User: A loop histidine stands out at this site, near prolines and helices that mix hydrophobic and charged side chains. It belongs to a Gammaproteobacteria protein of the polyketide cyclase / dehydrase and lipid transport family.

The target: MSVVKFNATVAADANRVWQTLRQFGRISEWHPAIRSSEIEDHQPDGLPGCKRRLVLENGDILREQLLMVDETRQAFSYRFIESPLPVDDYVATVSLIPLTGRDETVIVWQASFEAHAREKAPEITAIVQELIMSGHRSLADFIEGR

The starting minibinder: QDRRSEERREEEQREEMRRLIRELKEIARRSDDSDDAPMRRIVLKLVKDFIKDPDGISFAILAILLQILQSRLQRARRRRDRRRRRRRRRQ

Here is the predicted structure of the unmutated complex.
Amino acid sequence: MSVVKFNATVAADANRVWQTLRQFGRISEWHPAIRSSEIEDHQPDGLPGCKRRLVLENGDILREQLLMVDETRQAFSYRFIESPLPVDDYVATVSLIPLTGRDETVIVWQASFEAHAREKAPEITAIVQELIMSGHRSLADFIEGR
Amino acid sequence: QDRRSEERREEEQREEMRRLIRELKEIARRSDDSDDAPMRRIVLKLVKDFIKDPDGISFAILAILLQILQSRLQRARRRRDRRRRRRRRRQ
């Protein structure tokens, strides 16, 4: 099992960051690798069990299922259902830590998975970490208006 | 069974992979943002691996990385243009 942990700040309060992230089906509005995104089967966006279908810019499909939402802790988790990446059992958790007295929030990103090829696990782990870090930067740019 | 059709499809995929790699190299060379250094290292390693073993590289990974790097380049250009417009207005 491979694990990626990454955290970084966004210059916005936690409620504002949360309102963006909790819209599970709107990730294409801020993630540059995602051409389009939608919630499947007319399910309510943000309800645990709902699924999002993502069309990547290259045309590949990524489908993900929301597993848990904790509004009080401002945390959610999801898993891959269908993915073009060479990983199995991909589960991610995203949580927020507000910085008191500053208009700033820490986002804690965590993911676990099994690489298809065990011998390539370190390489795949480094790629996944870079994808998560890049996603954070894109989200921060979007929220901050940059 | 149409061998000609399979050979054309394979050749087209190889050409697309070569084009993707050229684009990744060009973007990596032009990027001067220090936050892009880990991404550049991953891209360069994947290019080297493709040369050694073209069938061992996930095309999906390369395509995703290309899109992220292109987005970063576009954002860097927009920041430079905004700074140039602000400087001109102050003159």
């Amino acid at each position: 099992m491979s694990v990626v942990k990454f955290n970084a700040t966004v210059a916005a309060d936690a409620n504002r960051v949360w309102q963006t992230l909790r819209q599970f089906g709107r990730i294409s509005e801020w993630h540059p690798a995602i051409r389009s995104s939608e919630i499947e089967d007319h399910q309510p966006d943000g309800l645990p069990g709902c699924k999002r279908r993502l069309v990547l810019e290259n045309g590949d499909i990524l489908r993900e299922q929301l597993l848990m939402v904790d509004e009080t802790r401002q945390a959610f988790s999801y898993r891959f259902i269908e993915s073009p990446l060479p990983v199995d059992d991909y589960v991610a958790t995203v949580s927020l830590i507000p910085l008191t007295g500053r208009d700033e929030t820490v986002i804690v990103w965590q993911a676990s998975f099994e690489a298809h090829a065990r011998e390539k696990a370190p390489e795949i782990t480094a790629i996944v970490q870079e994808l998560i870090m890049s996603g954070h930067r894109s989200l921060a740019d979007f929220i901050e208006g940059r | 069974q149409d061998r000609r059709s399979e050979e054309r499809r394979e050749e087209e995929q190889r050409e697309e992979m070569r084009r993707l790699i050229r684009e990744l190299k060009e973007i990596a060379r032009r990027s001067d943002d220090s936050d892009d250094a880990p991404m550049r290292r991953i891209v360069l390693k994947l290019v080297k691996d493709f040369i050694k073993d073209p069938d061992g590289i996930s095309f999906a990974i390369l395509a995703i990385l290309l899109q992220i790097l292109q987005s970063r380049l576009q954002r860097a250009r927009r920041r430079r243009d905004r700074r140039r417009r602000r400087r001109r207005r102050r003159q």

What kind of evidence do we have?

Expert: All structures and binding effects here are inferred by computation, not observed. Each variant is compared with the working design, the best so far.

User: Is binding enhanced by the binder replacements I68L and S71M?

Expert: No, predicted binding is diminished. In the binder's third helix, I68 rests on target S134 and S71 on target P32. The variant has no reliable pose, so the cause is unclear.

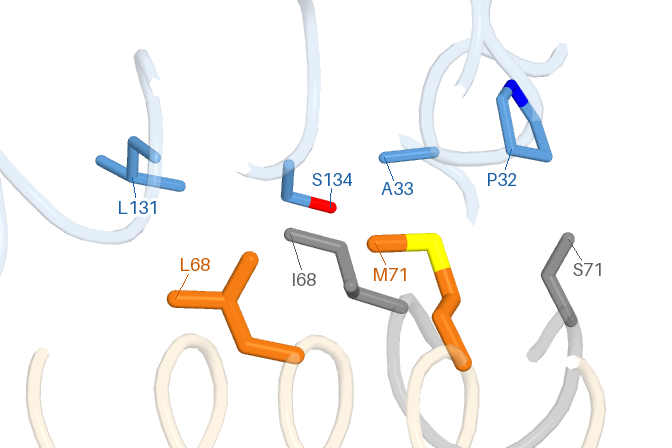
I68L and S71M near target P32, A33, L131 and S134, with old side chains gray, new ones orange and target residues blue. These views use one predicted model apiece and draw its polar contacts as dashes; only those that persist from model to model count as bonds in the text.

User: Would D33E with I64V be an upgrade?

Expert: No, a large predicted downgrade. Loop residue D33 pairs with target R137, and third-helix I64 covers target L56 and L131. Lengthening the acid or shrinking the hydrophobe could disturb these contacts, but no dependable pose emerges.

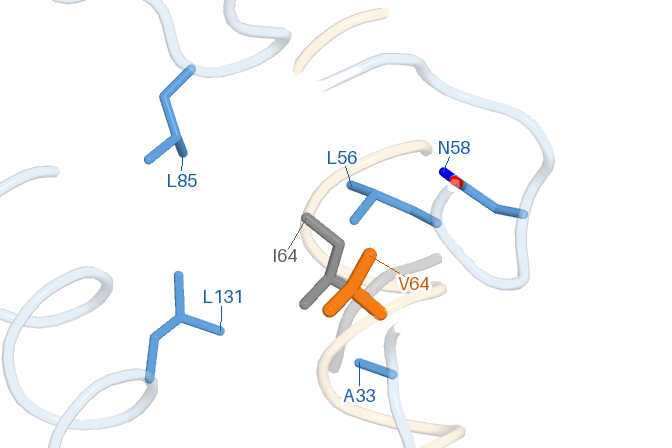
I64V beside target L56, L85 and L131.

User: Is S31L predicted to bind more strongly?

Expert: No, more weakly. This binder loop serine has no stable target contact and the variant's placement is uncertain, so contacts offer no explanation.

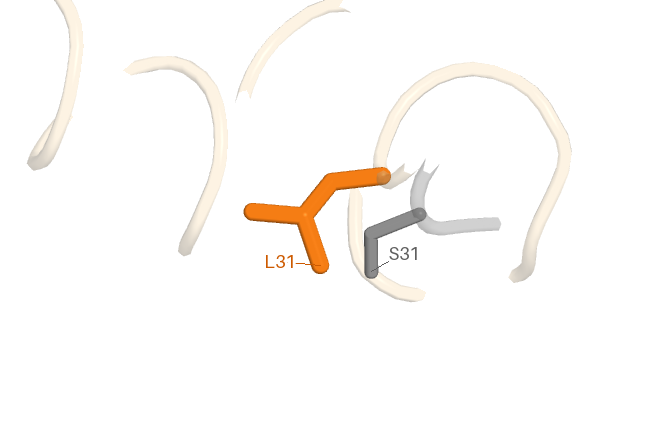
S31L overlaid on the earlier pose, with no target residue close enough to draw.

User: Does D35I with R72K gain or lose affinity?

Expert: It loses predicted affinity. Second-helix D35 grazes target R137, while third-helix R72 hydrogen-bonds to target S134. Lysine might not reproduce that bond, but the variant cannot be placed confidently.

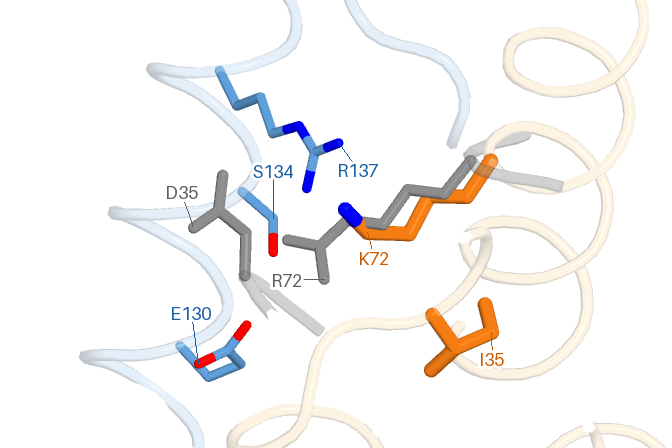
R72K and D35I overlaid on the earlier pose, near target E130, S134 and R137.

User: Do I42L and R75K reduce the binder's hold?

Expert: No, the modelled hold is about the same. In the second helix, L42 keeps target E130 and adds I127. In the third, K75 gives up arginine's salt bridge to target D141 and its hydrogen bond to R146's backbone. Gain and loss may cancel, and neither replacement is kept.

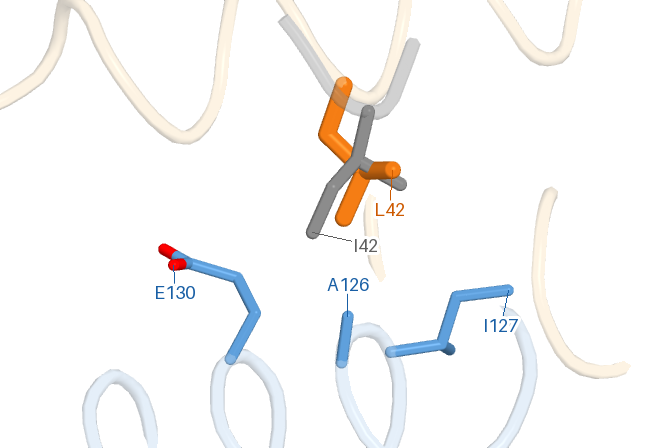
I42L beside target A126, I127 and E130.

User: Is binding enhanced by Q67I with S71M?

Expert: Yes, predicted binding is enhanced, and both enter the working design. Along the third helix, position 67 trades target E57 for N58 while keeping A33. Where serine meets only target P32, methionine spans H31, P32, A33 and S134. More nonpolar surface plausibly suits this loop, though the credit is shared.

The pose also shifts. Binder I57 gains target P86, H116 and A117, binder D33 and D36 lose their salt bridges to target R137, and binder I42 leaves target E130.

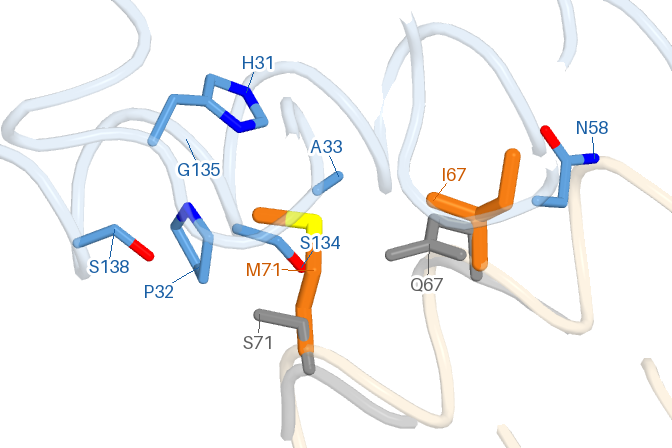
S71M and Q67I near target H31, P32, A33, N58 and S134, with the old binder overlaid on the new pose.

User: Suppose we swap in L46V and A60G. Is that an upgrade?

Expert: Yes, a predicted upgrade, and both stay. Second-helix position 46 lets go of target E123, and third-helix position 60 goes from resting on target P86 to brushing P84 and L85. Smaller residues may let the helices settle differently: binder I42 gains target A126 and I127, and binder D49 pairs with target K120, although I57 loses its recent contacts.

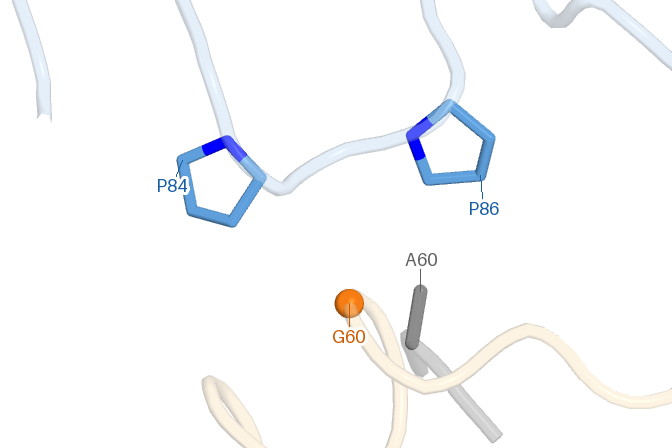
A60G beside target P84 and P86.

User: Is I67L with M71Q predicted to bind more strongly?

Expert: No, far more weakly. I67 lies against target A33 and L56, and M71 covers the histidine's loop. Changing one's branching and making the other polar may spoil that fit, but there is no trustworthy pose to confirm it.

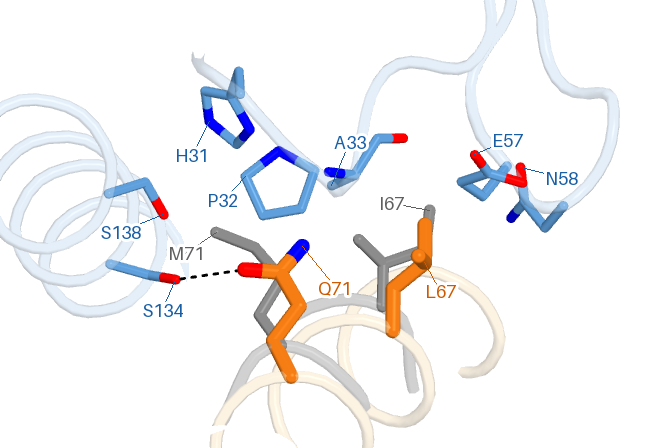
M71Q and I67L near target H31, P32, A33 and N58.

User: Does A63G gain or lose affinity?

Expert: It gains predicted affinity and is kept. This third-helix alanine skims target N58 and D60, and glycine skims only N58. Binder I61 takes over contact with target I127 from binder I64. Glycine usually destabilizes helices, but removing the methyl may allow better seating here.

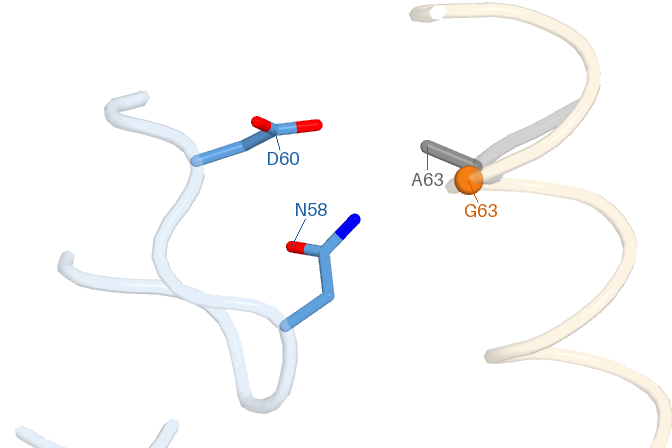
A63G beside target N58 and D60.

User: Do I27L, G56S and I64V together reduce the hold?

Expert: No, the modelled hold becomes firmer, and all three carry forward. First-helix position 27 stays off the target, loop position 56 still grazes target K120, and position 64 keeps target L85 but loses P84. These contacts don't explain the gain. I64V also appears in an earlier setback, so context or accompanying replacements seem to matter.

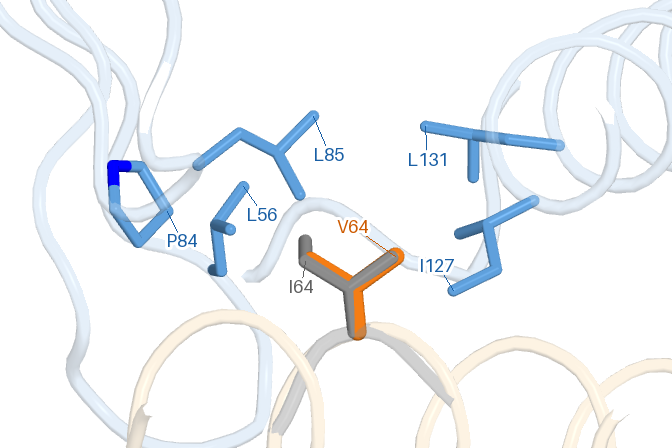
I64V near target P84, L85 and L131.

User: Is binding enhanced by I67F?

Expert: No, predicted binding is greatly diminished. Isoleucine sits against target A33, L56 and N58. The ring drops N58 and reaches H31, I34 and L131. It touches more, but is probably too bulky for this spot.

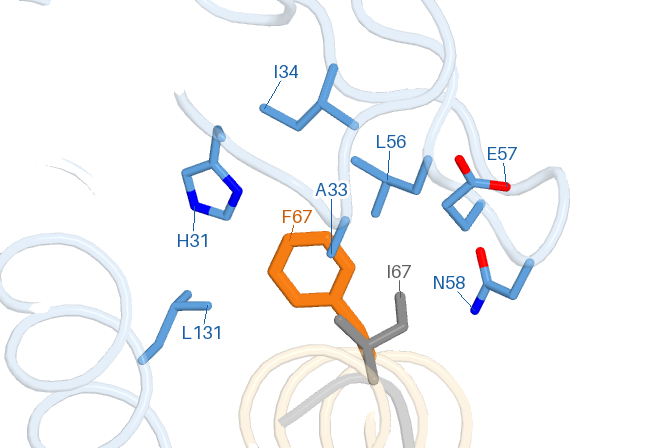
I67F among target H31, A33, I34, L56, N58 and L131.

User: Would S58P with I68L be an upgrade?

Expert: No, a steep predicted downgrade. Binder loop position 58 goes from grazing target P86 to resting on it, position 68 keeps target E130 and L131, and binder V64 adds target P84 and L131. Proline might strain the loop, but the contacts don't account for the loss.

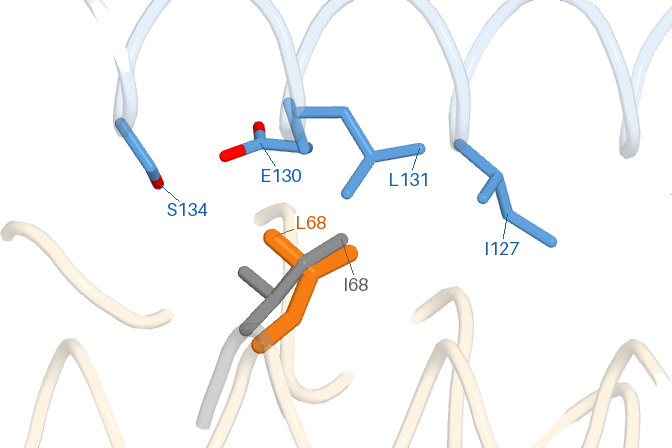
I68L beside target I127, E130, L131 and S134.

User: Is I57A with M71R predicted to bind more strongly?

Expert: No, much more weakly. Loop position 57 moves from near target K120 onto P86. R71 hydrogen-bonds to target P32's backbone and pairs with E57, but abandons H31, A33 and S134, while binder I42 loses target I127. The polar bonds may not repay the lost packing, though I57A could contribute too.

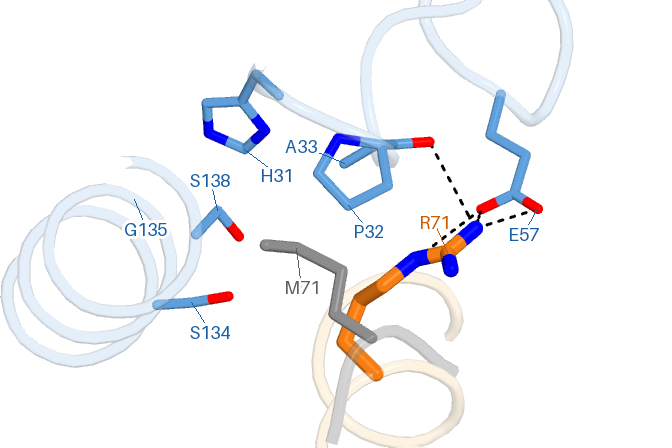
M71R near target H31, P32, A33, E57 and S134.

User: Does I61V gain or lose affinity?

Expert: Neither, by prediction, and isoleucine stays. In the third helix it touches target P86, I124 and I127, whereas valine reaches only P86. The extra reach seems dispensable.

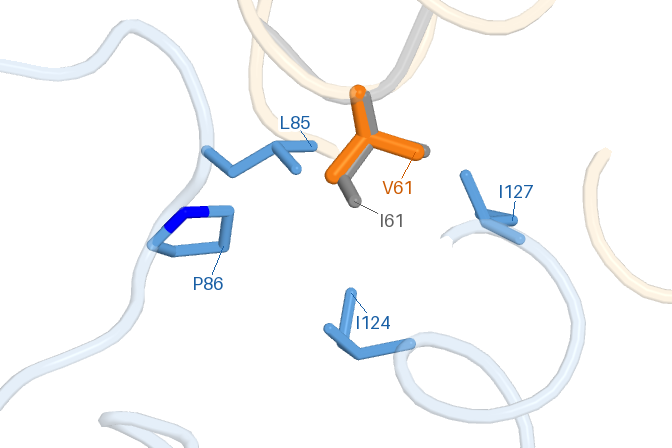
I61V beside target P86, I124 and I127.

User: Do M39F and I68L reduce the hold?

Expert: Yes, the modelled hold is reduced. Second-helix position 39 still lies on target E130, position 68 keeps target E130 and L131, and binder V64 adds L131. With no partners lost, side-chain shape is only a guess at the cause.

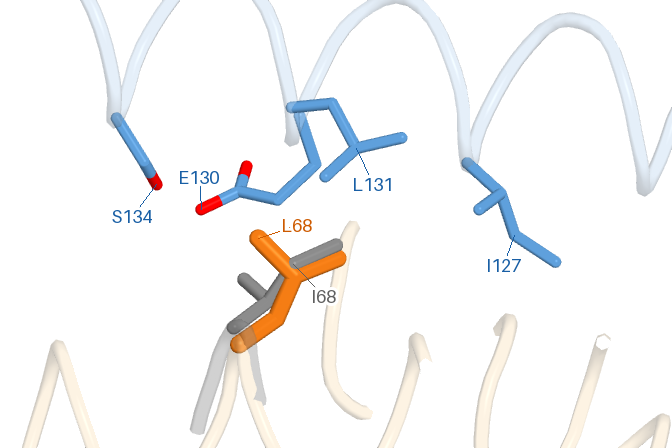
I68L near target E130 and L131.

User: Is binding enhanced by I21V with D49E?

Expert: No, predicted binding is essentially unaltered, and neither is kept. First-helix position 21 stays off the target. In the second helix, either acid at 49 pairs with target K120 while sitting near the like-charged E123, so length seems to matter little.

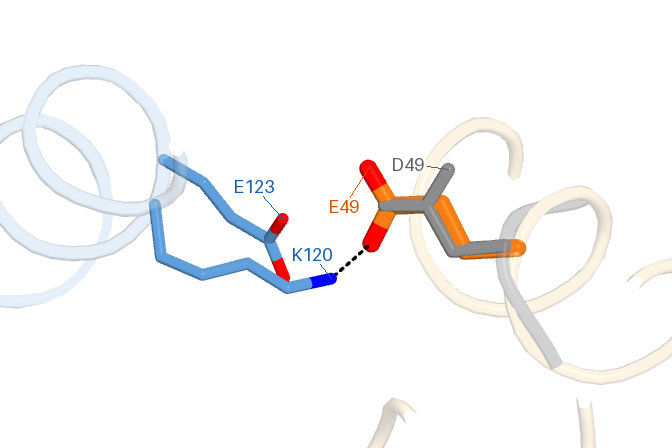
D49E beside target K120 and E123.

User: Would D49T with L65F be an upgrade?

Expert: No, a large predicted downgrade. Threonine removes the charge that pairs with target K120, and phenylalanine adds bulk where third-helix L65 meets target I127. Either could hurt, and no reliable pose separates them.

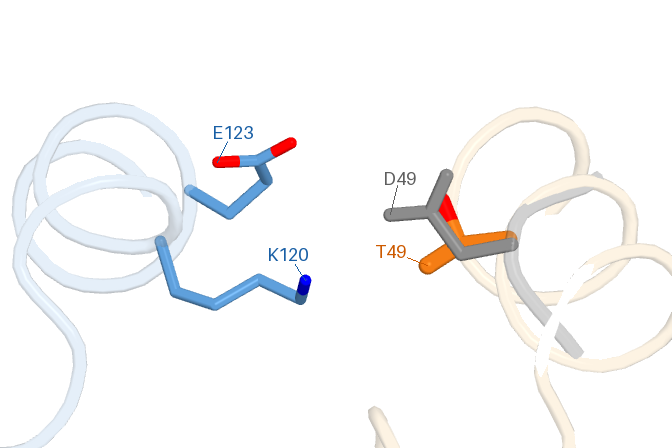
D49T beside target K120 and E123.

User: Is S56T with I68M predicted to bind more strongly?

Expert: No, more weakly. Position 56 still brushes target K120, position 68 retains target E130 and L131, and binder V64 adds L131, so contacts reveal little. Every variant replacing I68 fares worse, suggesting its β-branched shape fits, though it never changes alone.

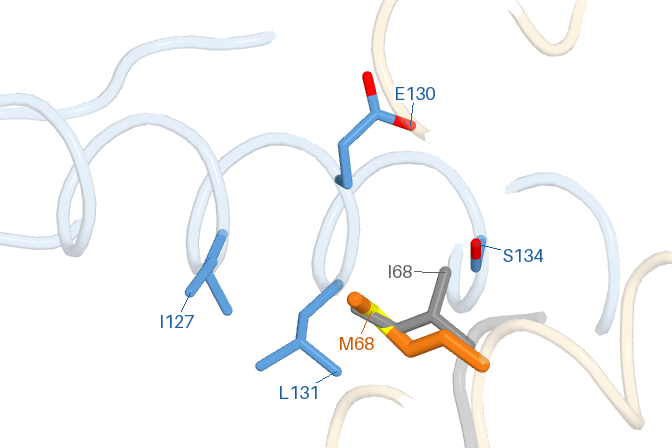
I68M beside target E130, L131 and S134.

User: Do M39F, R41A and L73V together gain or lose affinity?

Expert: They lose predicted affinity. F39 stays on target E130, while second-helix position 41 and third-helix position 73 have no lasting target contact before or after. M39F recurs in a weaker variant, but contacts don't establish it as the cause.

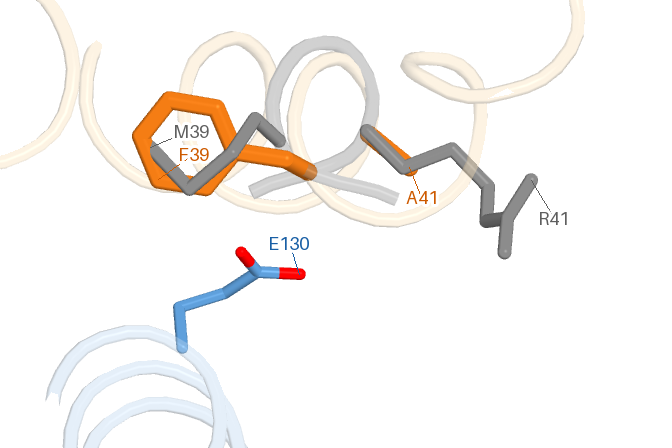
M39F and R41A with target E130.

User: Which design is best overall?

Expert: The working design, carrying I27L, L46V, G56S, A60G, A63G, I64V, Q67I and S71M. It is predicted to bind far better than the start, with a confidently modelled interface.

Its sequence: QDRRSEERREEEQREEMRRLIRELKELARRSDDSDDAPMRRIVLKVVKDFIKDPDSISFGILGVLLIILQMRLQRARRRRDRRRRRRRRRQ

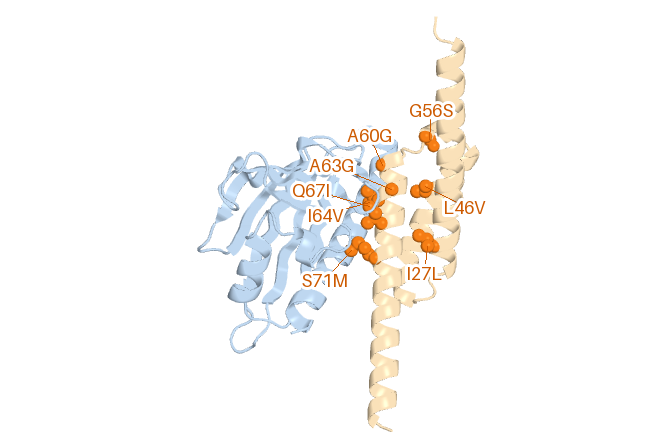
The final complex, with the target pale blue, the binder pale orange and changed side chains as orange spheres.

User: What does this target want from a binder?

Expert: The predictions favor a third helix of moderately sized hydrophobic side chains. M71 covers target H31, P32, A33 and S134, I67 meets A33, L56 and N58, and I68 lies on E130 and L131. Binder I61, V64 and L65 cover the patch around target L85, P86 and I127, with valine tolerated at 61. Glycine is favored at 63 and, alongside V46, at 60. From the second helix, M39 and I42 rest on target E130, A126 and I127.

Complementary charges border this core: binder K45 pairs with target E123, an acid at 49 with K120, R72 with E130, and R75 with D141.

The clearest thing to avoid is phenylalanine at 67. Less certainly, since these come with other replacements, the predictions disfavor glutamine or arginine at 71, replacing I68, phenylalanine at 39 or 65, proline at 58 and losing the acid at 49.